The target is a DUF3244 domain-containing protein.

Target sequence: MKEVSLPAAIVHLSVVLPRFSEVGSYNVNVSKDKTGSQIIATGAGNAVERDGGKVSVNVMLDLRAAKPGAYFLATVRGTDNGTYYYPLKIN

Starting binder sequence: MDKYLIKKHAFKKNKNVVKYFEIEATVEDISDEQIKALIKSVFEEAKEEGAKVKAKEKKKGDRYEFYLEARSDNKDEFSVYSFKVIKL

In silico complex, binder last:
């Protein structure tokens, strides 16, 4: 399983961050590549610790205008711009 | 406004690293055609990885639910993909 699949719609995401991720401010972007160029959607959220010690961030992303295809979801940590990329398919 | 719960778990385990990616999504104004496309995308992804796919679609009581579960197993590696759509 390489990708997460999302519809081309308004989505309210809960993204579980890597283990030991810092709580606090994050941006979540959807882009066509891993360079941060051509961002098609962005949302901001505050990552909080959940039950079981998981850290997650809730964001809203508007994907309605996205053409079906392969994208990347990026989590960008607000304090140092630390970025993780995840393959994303939009249907 | 209709909301649908979409939940995907995907992880891959080997001797050195457990990869874990978890997203939950609530989606506004999703159409039946978009739901079908999402389900088809999940099946295609599982087949590309050579997984055996088990799919279940259920109507439950007075509520209409789409429930899709794709699973694969092998010796030192397995993937679990669970996708549930509930019209709220």
């Amino acid at each position: 399983m390489k990708e997460v699949s999302l519809p081309a719609a308004i989505v309210h995401l809960s993204v579980v961050l890597p283990r030991f991720s810092e709580v606090g401010s994050y941006n979540v972007n959807v882009s066509k590549d891993k360079t941060g160029s051509q961002i098609i959607a962005t949302g901001a959220g505050n990552a909080v610790e959940r039950d079981g010690g998981k850290v997650s961030v809730n964001v809203m992303l508007d994907l309605r205008a996205a053409k079906p295809g392969a994208y990347f979801l990026a989590t960008v940590r607000g304090t140092d711009n630390g970025t993780y990329y995840y393959p994303l398919k939009i249907n | 406004m209709d909301k649908y719960l979409i939940k995907k778990h995907a992880f891959k385990k080997n001797k050195n690293v457990v990869k874990y990616f978890e997203i939950e999504a609530t989606v506004e104004d999703i159409s039946d055609e978009q739901i079908k496309a999402l389900i088809k995308s999940v099946f295609e992804e599982a087949k590309e990885e050579g997984a055996k796919v088990k799919a279940k679609e259920k109507k439950k009581g007075d509520r209409y639910e789409f429930y899709l579960e794709a699973r694969s197993d092998n010796k030192d590696e397995f993937s679990v993909y669970s996708f549930k759509v509930i019209k709220l």

All structures and outcomes here are computed, and none has been measured by experiment.

## Trial 1: position 6

Ile6 to Glu puts a negative charge in the first strand of the starting binder, which the model cannot place reliably on the target. Predicted affinity is lower. The variant has no dependable placement either, so contacts cannot explain the drop, and the starting design remains the current lead.

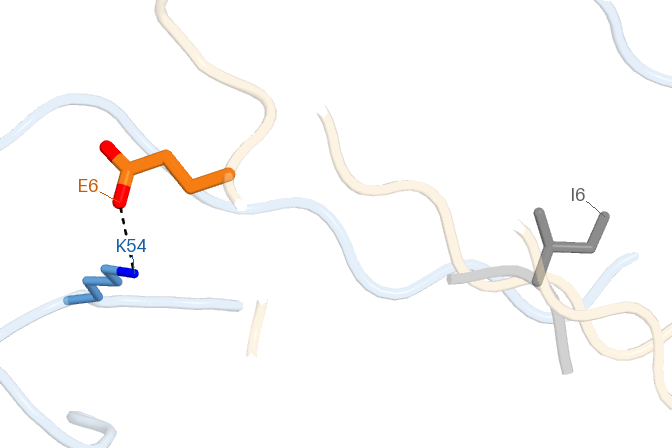
Ile6 to Glu near target Lys54, with the old binder laid onto the new pose, the old side chain gray, the new one orange and target residues blue. Here and below, any dashes link polar atoms that lie close in one sampled model; some don't hold up in repeat predictions, and the text doesn't count them.

## Trial 2: position 13

Lys13 to Arg keeps a positive charge in the first strand, where no contacts can yet be assigned. The modelled interface improves, and this becomes the current lead. Arg13 makes no lasting contact with the target, so its effect may be indirect.

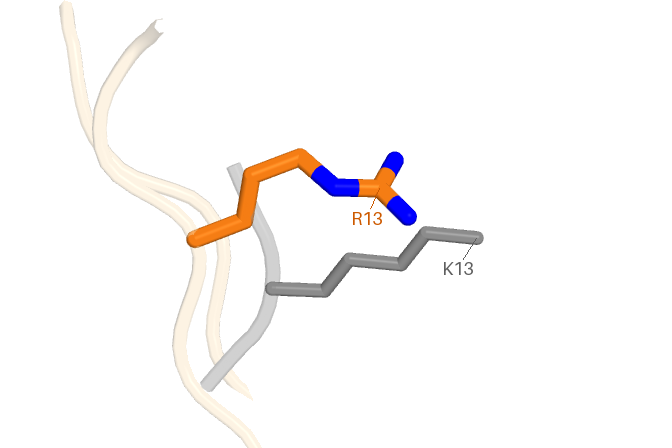
Lys13 to Arg, with no target residue close enough to draw.

## Trial 3: position 49

Glu49 to Asp shortens a helix residue that lies against target Met1 and hydrogen bonds to its backbone. Predicted binding is improved, and the change is kept.

Asp49 retains only the hydrogen bond. Binder Lys8 gains a hydrogen bond to target Ser5, Lys19 a salt bridge to target Glu3, and Phe21 contact with target Val15, while binder Leu38 and Ser41 lose contacts with target Asn91. The shorter side chain may let the target's N-terminal segment settle more favorably.

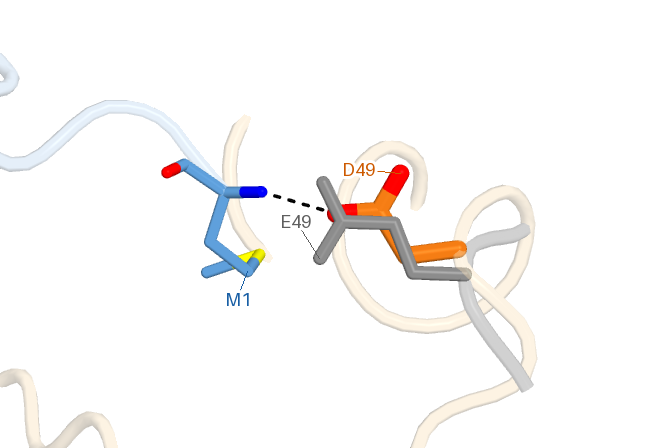
Glu49 to Asp beside target Met1.

## Trial 4: position 21

Phe21 to His alters a second-strand ring that rests against target Glu3, Val4, Val15 and Tyr86. The modelled interface deteriorates sharply, and the change is dropped. The binder can no longer be placed reliably, suggesting that this lead depends on nonpolar packing that the smaller, more polar ring cannot supply.

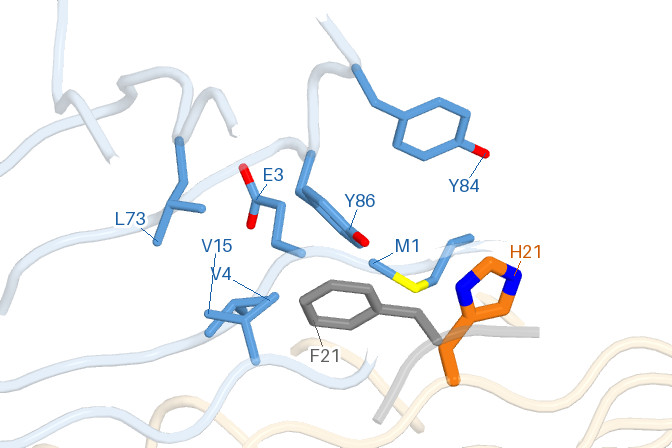
Phe21 to His among target residues including Glu3, Val4, Val15 and Tyr86.

## Trial 5: position 46

Ala46 to Leu enlarges a helix residue in contact with target Met1. Predicted affinity is lower, so alanine stays.

Leu46 meets target Lys2 instead. The binder helix gains contacts with target Lys89 and Asn91, but the Lys8 hydrogen bond and Lys19 salt bridge from trial 3 disappear. The extra bulk probably crowds the space that target Met1 occupies.

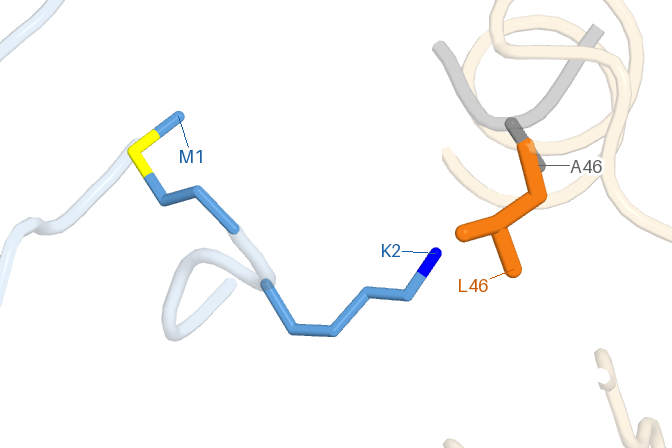
Ala46 to Leu beside target Met1 and Lys2.

## Trial 6: position 45

Glu45 to Asp shortens a helix residue that lies against target Met1 and hydrogen bonds to the backbone of target Lys2. The change is predicted to be damaging and is not kept.

Asp45 has a backbone hydrogen bond to target Lys2 and a salt bridge to target Lys89, but sits near the like charge of target Glu3. It no longer touches target Met1, and binder Lys8 and Lys19 again lose their bonds. These losses plausibly outweigh the gains.

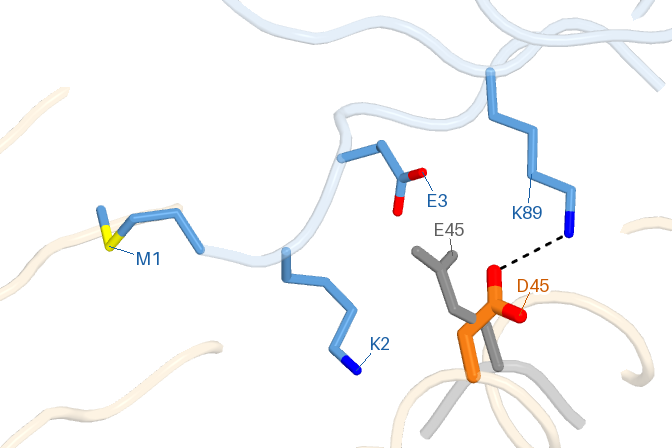
Glu45 to Asp with target Met1, Lys2, Glu3 and Lys89.

## Trial 7: position 10

Ala10 to Val enlarges a first-strand residue with no persistent target contact. By the model, the variant is less likely to bind, and the current lead stands.

Val10 makes no stable contact either. Binder Glu28 gains a backbone hydrogen bond with target Ile10, while the same Lys8 and Lys19 bonds are lost, pointing to an indirect effect.

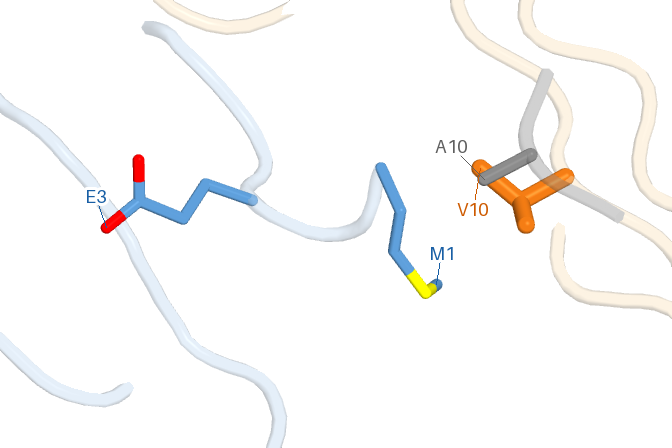
Ala10 to Val near target Met1 and Glu3.

## Trial 8: position 45

Glu45 to Ala removes most of the side chain that contacts target Met1 and the Lys2 backbone. Predicted binding is greatly reduced, and glutamate stays.

Ala45 holds no contact with the target, and binder Lys8, Lys19 and Phe21 lose interactions with target Ser5 and Glu3. Position 45 appears to need enough side chain to help hold the target's N-terminus.

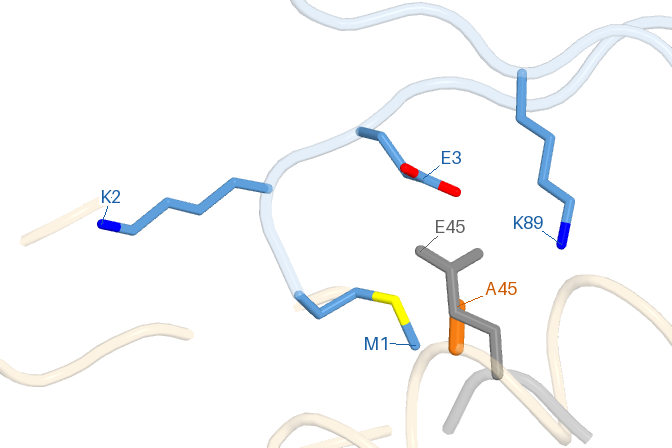
Glu45 to Ala with target Met1, Lys2, Glu3 and Lys89.

## Trial 9: positions 19, 38 and 81

This trial combines Lys19 to Met, Leu38 to Ile and Tyr81 to His. Lys19, in the second strand, forms a salt bridge with target Glu3, and Leu38, in the helix, lies against target Ser5, Leu6 and Pro7. Tyr81, in the fifth strand, contacts target Met1 and hydrogen bonds to target Ser5. Together the changes are predicted to be advantageous, and all enter the current lead.

Met19 only grazes target Tyr84, while Ile38 meets target Pro7 and Asn91. His81 lies against target Met1 and Lys2, and both it and binder Lys8 now hydrogen bond to the Met1 backbone. Binder Val42 also reaches that methionine, although Glu45 now sits near the like charge of target Glu3. Better enclosure of Met1 may explain the gain, but no single change can be credited.

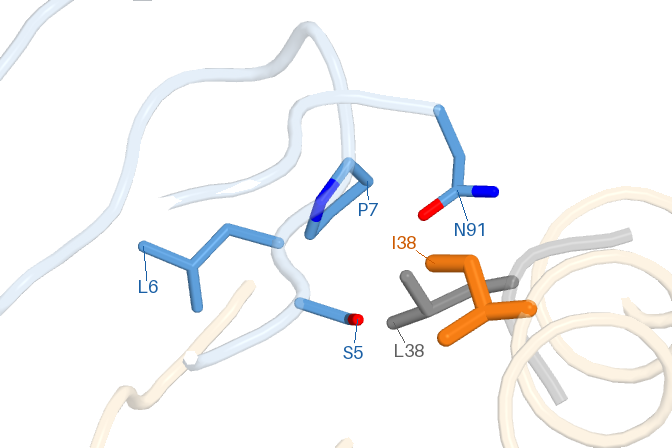
Leu38 to Ile with target Ser5, Leu6, Pro7 and Asn91.

## Trial 10: position 38

Ile38 to Thr puts a smaller, polar side chain where the helix meets target Pro7 and Asn91. The modelled interface deteriorates, so isoleucine stays. Thr38 touches target Ser5 and Asn91 but loses Pro7, whose nonpolar ring probably suits isoleucine better. Binder Lys8 also loses contact with target Val4.

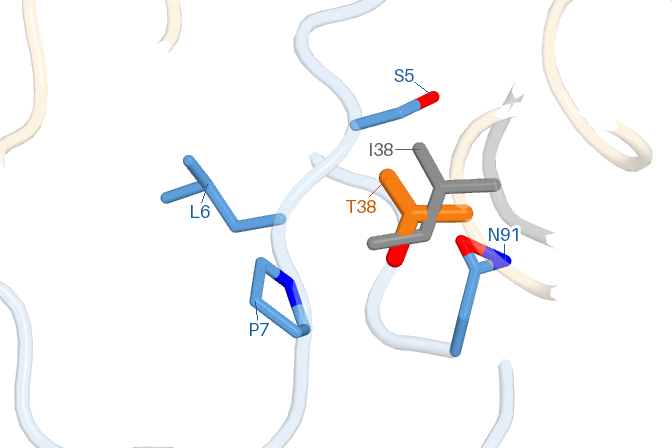
Ile38 to Thr with target Ser5, Leu6, Pro7 and Asn91.

## Trial 11: positions 6, 21 and 38

Ile6 to Ser, Phe21 to Asp and Ile38 to Val are made together. Ile6 only brushes target Ser5 and Pro7, Phe21 rests on target Tyr86, and Ile38 contacts target Pro7 and Asn91. Predicted affinity is much lower, and none is kept.

The model finds no reliable binding arrangement. Each change removes nonpolar surface, and Asp21 puts a charge in place of a packed ring, but their effects cannot be separated.

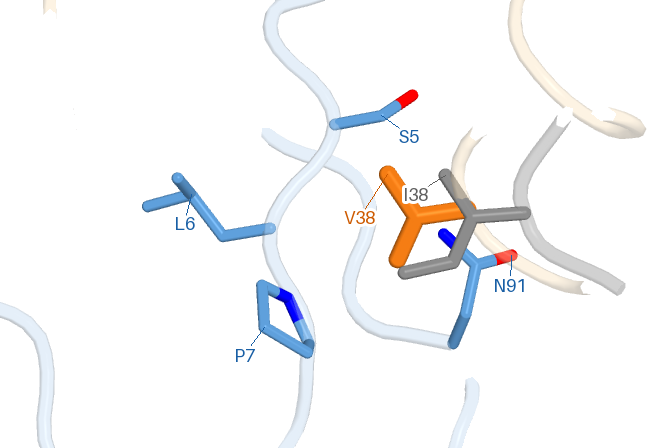
Ile38 to Val with target Ser5, Leu6, Pro7 and Asn91.

## Trial 12: position 8

Lys8 to Arg alters a first-strand residue that hydrogen bonds to the target Met1 backbone and lies against target Val4. The change is predicted to be severely damaging, and lysine stays.

Arg8 touches target Met1 but bonds to the target Glu3 backbone instead. Binder Ala70 loses contact with target Met1, and His81 with target Lys2. Despite the conserved charge, the broader guanidinium group seems to displace the target's N-terminus.

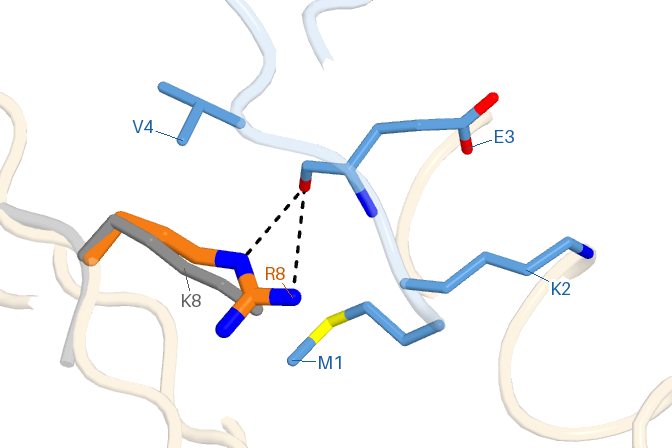
Lys8 to Arg with target Met1, Lys2, Glu3 and Val4.

## Trial 13: position 83

Phe83 to Met replaces a fifth-strand ring that lies against target Met1. Predicted binding is essentially unchanged, and the current lead keeps phenylalanine. Met83 makes only a glancing contact with that methionine, so close packing here may be dispensable while other residues surround it.

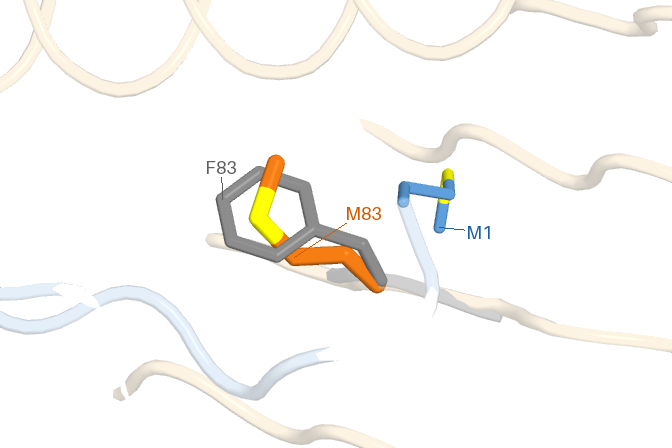
Phe83 to Met beside target Met1.

## Trial 14: position 45

Glu45 to Asp is tried in the current lead, where glutamate contacts target Met1 and sits near the like charge of target Glu3. The change is predicted to be tolerated, with no clear gain, and is not adopted.

Asp45 remains near target Glu3 and adds a salt bridge to target Lys89. It also keeps the Met1 contact it lacked in trial 6, which may explain the different outcome.

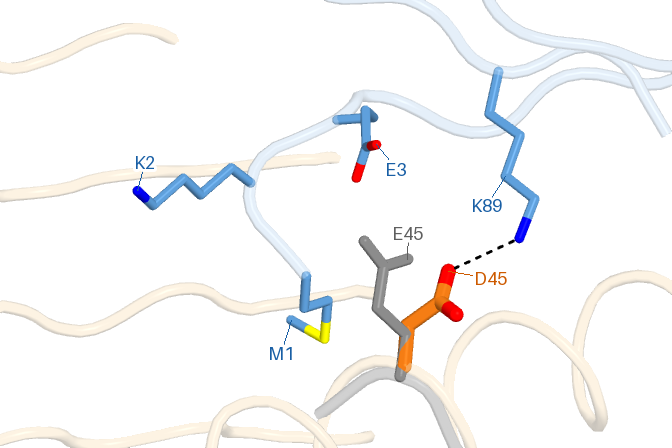
Glu45 to Asp with target Met1, Lys2, Glu3 and Lys89.

## Trial 15: position 26

Thr26 to Asn alters a second-strand residue whose backbone hydrogen bonds to that of target His12. Predicted affinity is about the same, and threonine stays. Asn26 makes the same bond, as expected of strand pairing that does not directly involve the side chain.

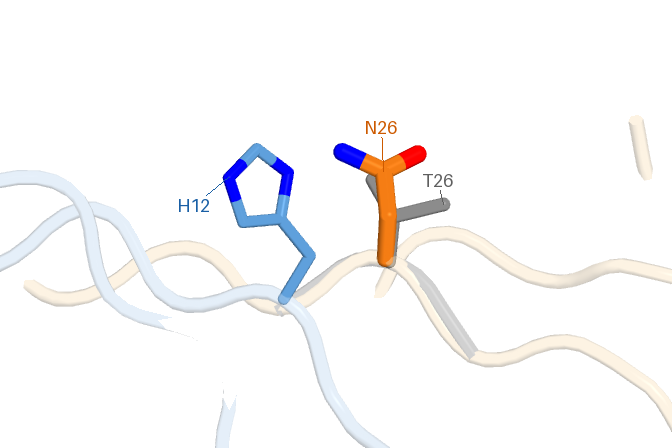
Thr26 to Asn beside target His12.

## Trial 16: position 21

Phe21 to His is tried in a lead where the ring contacts only target Tyr86. By the model, the variant is more likely to bind, and it becomes the current lead.

His21 keeps that contact and both touches and hydrogen bonds to target Tyr84. In trial 4, phenylalanine also covered target Val4 and Val15. With that nonpolar role gone, a ring able to hydrogen bond probably suits the tyrosines better.

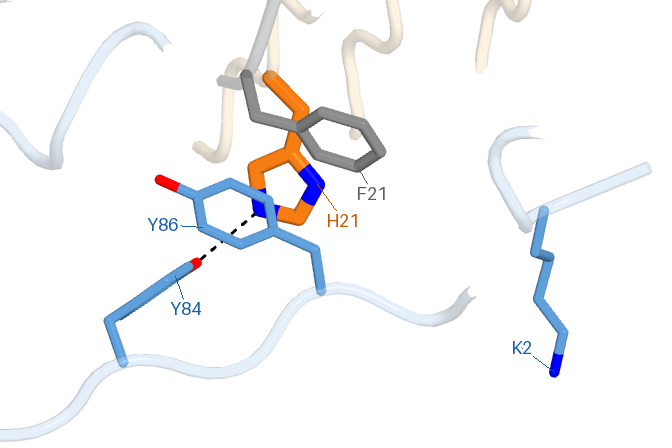
Phe21 to His with target Lys2, Tyr84 and Tyr86.

## Trial 17: position 10

Ala10 to Val is tried again, with alanine still making no lasting target contact. Predicted binding is reduced, so alanine stays. Valine gains no contact, and the interface offers no explanation for the loss.

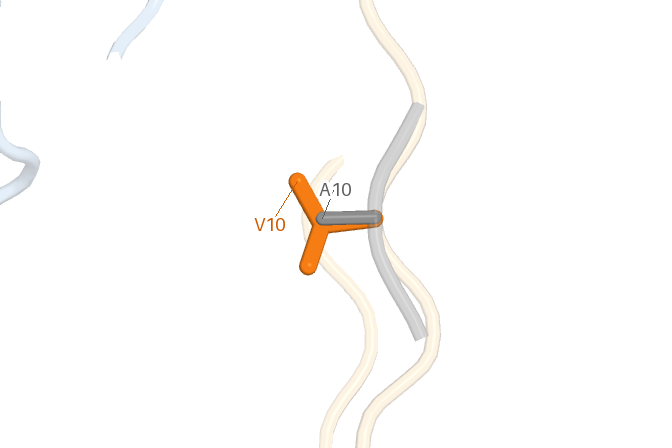
Ala10 to Val, with no target residue close enough to draw.

## Trial 18: position 45

Glu45 to Asp is tried alongside binder His21, with glutamate still against target Met1 and near target Glu3. The modelled interface is about as good as before, and glutamate stays. Asp45 again keeps the Met1 contact and bridges to target Lys89, a salt bridge that apparently brings little net benefit.

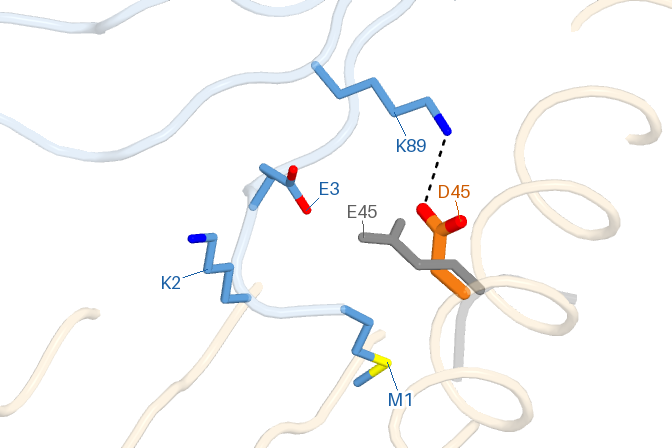
Glu45 to Asp with target Met1, Lys2, Glu3 and Lys89.

## Trial 19: position 38

Ile38 to Phe places an aromatic ring where the helix contacts target Pro7 and Asn91. Predicted affinity is lower, and isoleucine stays.

Phe38 lies along target Ser5, Leu6 and Pro7, leaving Asn91. Binder Lys8 trades its target Met1 and Val4 contacts for bonds to the target Lys2 and Glu3 backbone, and binder Ile23 loses target Tyr86. The larger ring probably shifts the target's N-terminal segment.

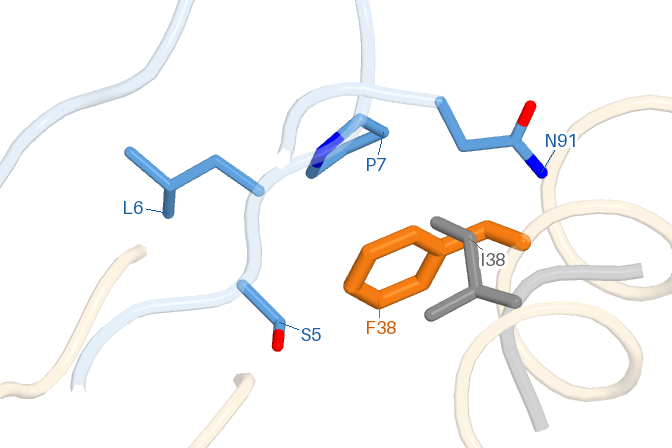
Ile38 to Phe with target Ser5, Leu6, Pro7 and Asn91.

## The final design

The best design, from trial 16, carries Lys13 to Arg, Lys19 to Met, Phe21 to His, Leu38 to Ile, Glu49 to Asp and Tyr81 to His. Its predicted binding is greatly improved over the start, and the model places it confidently.

Final binder sequence: MDKYLIKKHAFKRNKNVVMYHEIEATVEDISDEQIKAIIKSVFEEAKEDGAKVKAKEKKKGDRYEFYLEARSDNKDEFSVHSFKVIKL

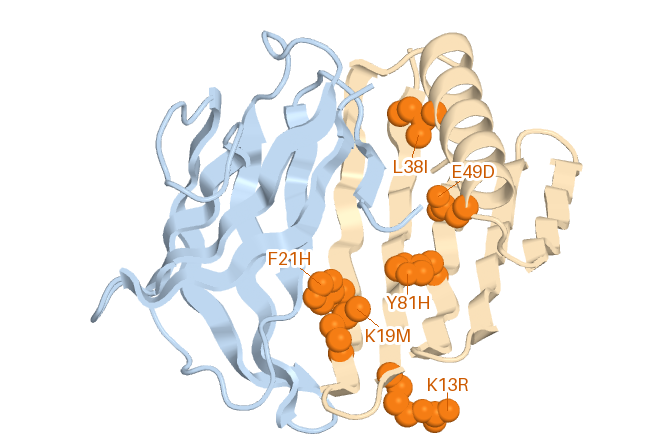
The final complex, with the target pale blue, the binder pale orange and side chains that differ from the start as orange spheres.

## What the predictions favor

The predictions favor a snug pocket for target Met1, lined by binder Val42, Glu45, Ala46, Leu68, Ala70, His81 and Phe83, with Lys8, Asp49 and His81 hydrogen bonding to the Met1 backbone. Position 8 prefers lysine to arginine, 46 alanine to leucine, and 49 aspartate to glutamate. Position 45 accepts either acid provided it reaches Met1, and 83 tolerates methionine.

The binder's second strand pairs with the target through backbone bonds from Glu22, Glu24 and Thr26 to target Val16, Ser14 and His12. Binder Glu22 adds salt bridges to target Arg50 and Lys54, while Ile23, Val27 and Ile30 supply nonpolar contacts across target Val4, Pro7, Val11, Val15 and Tyr86. Of these six binder positions, only 26 has been varied, and it accepts asparagine.

Binder position 21 favors a ring, with histidine preferred where it faces target Tyr84 and Tyr86, and phenylalanine where it must also cover target Val4 and Val15. Position 38 favors a medium-sized aliphatic side chain against target Pro7, near binder Ser41 and its hydrogen bonds to target Lys89 and Asn91. The predictions argue against threonine or phenylalanine at 38, alanine at 45, valine at 10, and added bulk that pushes target Met1 out of its pocket.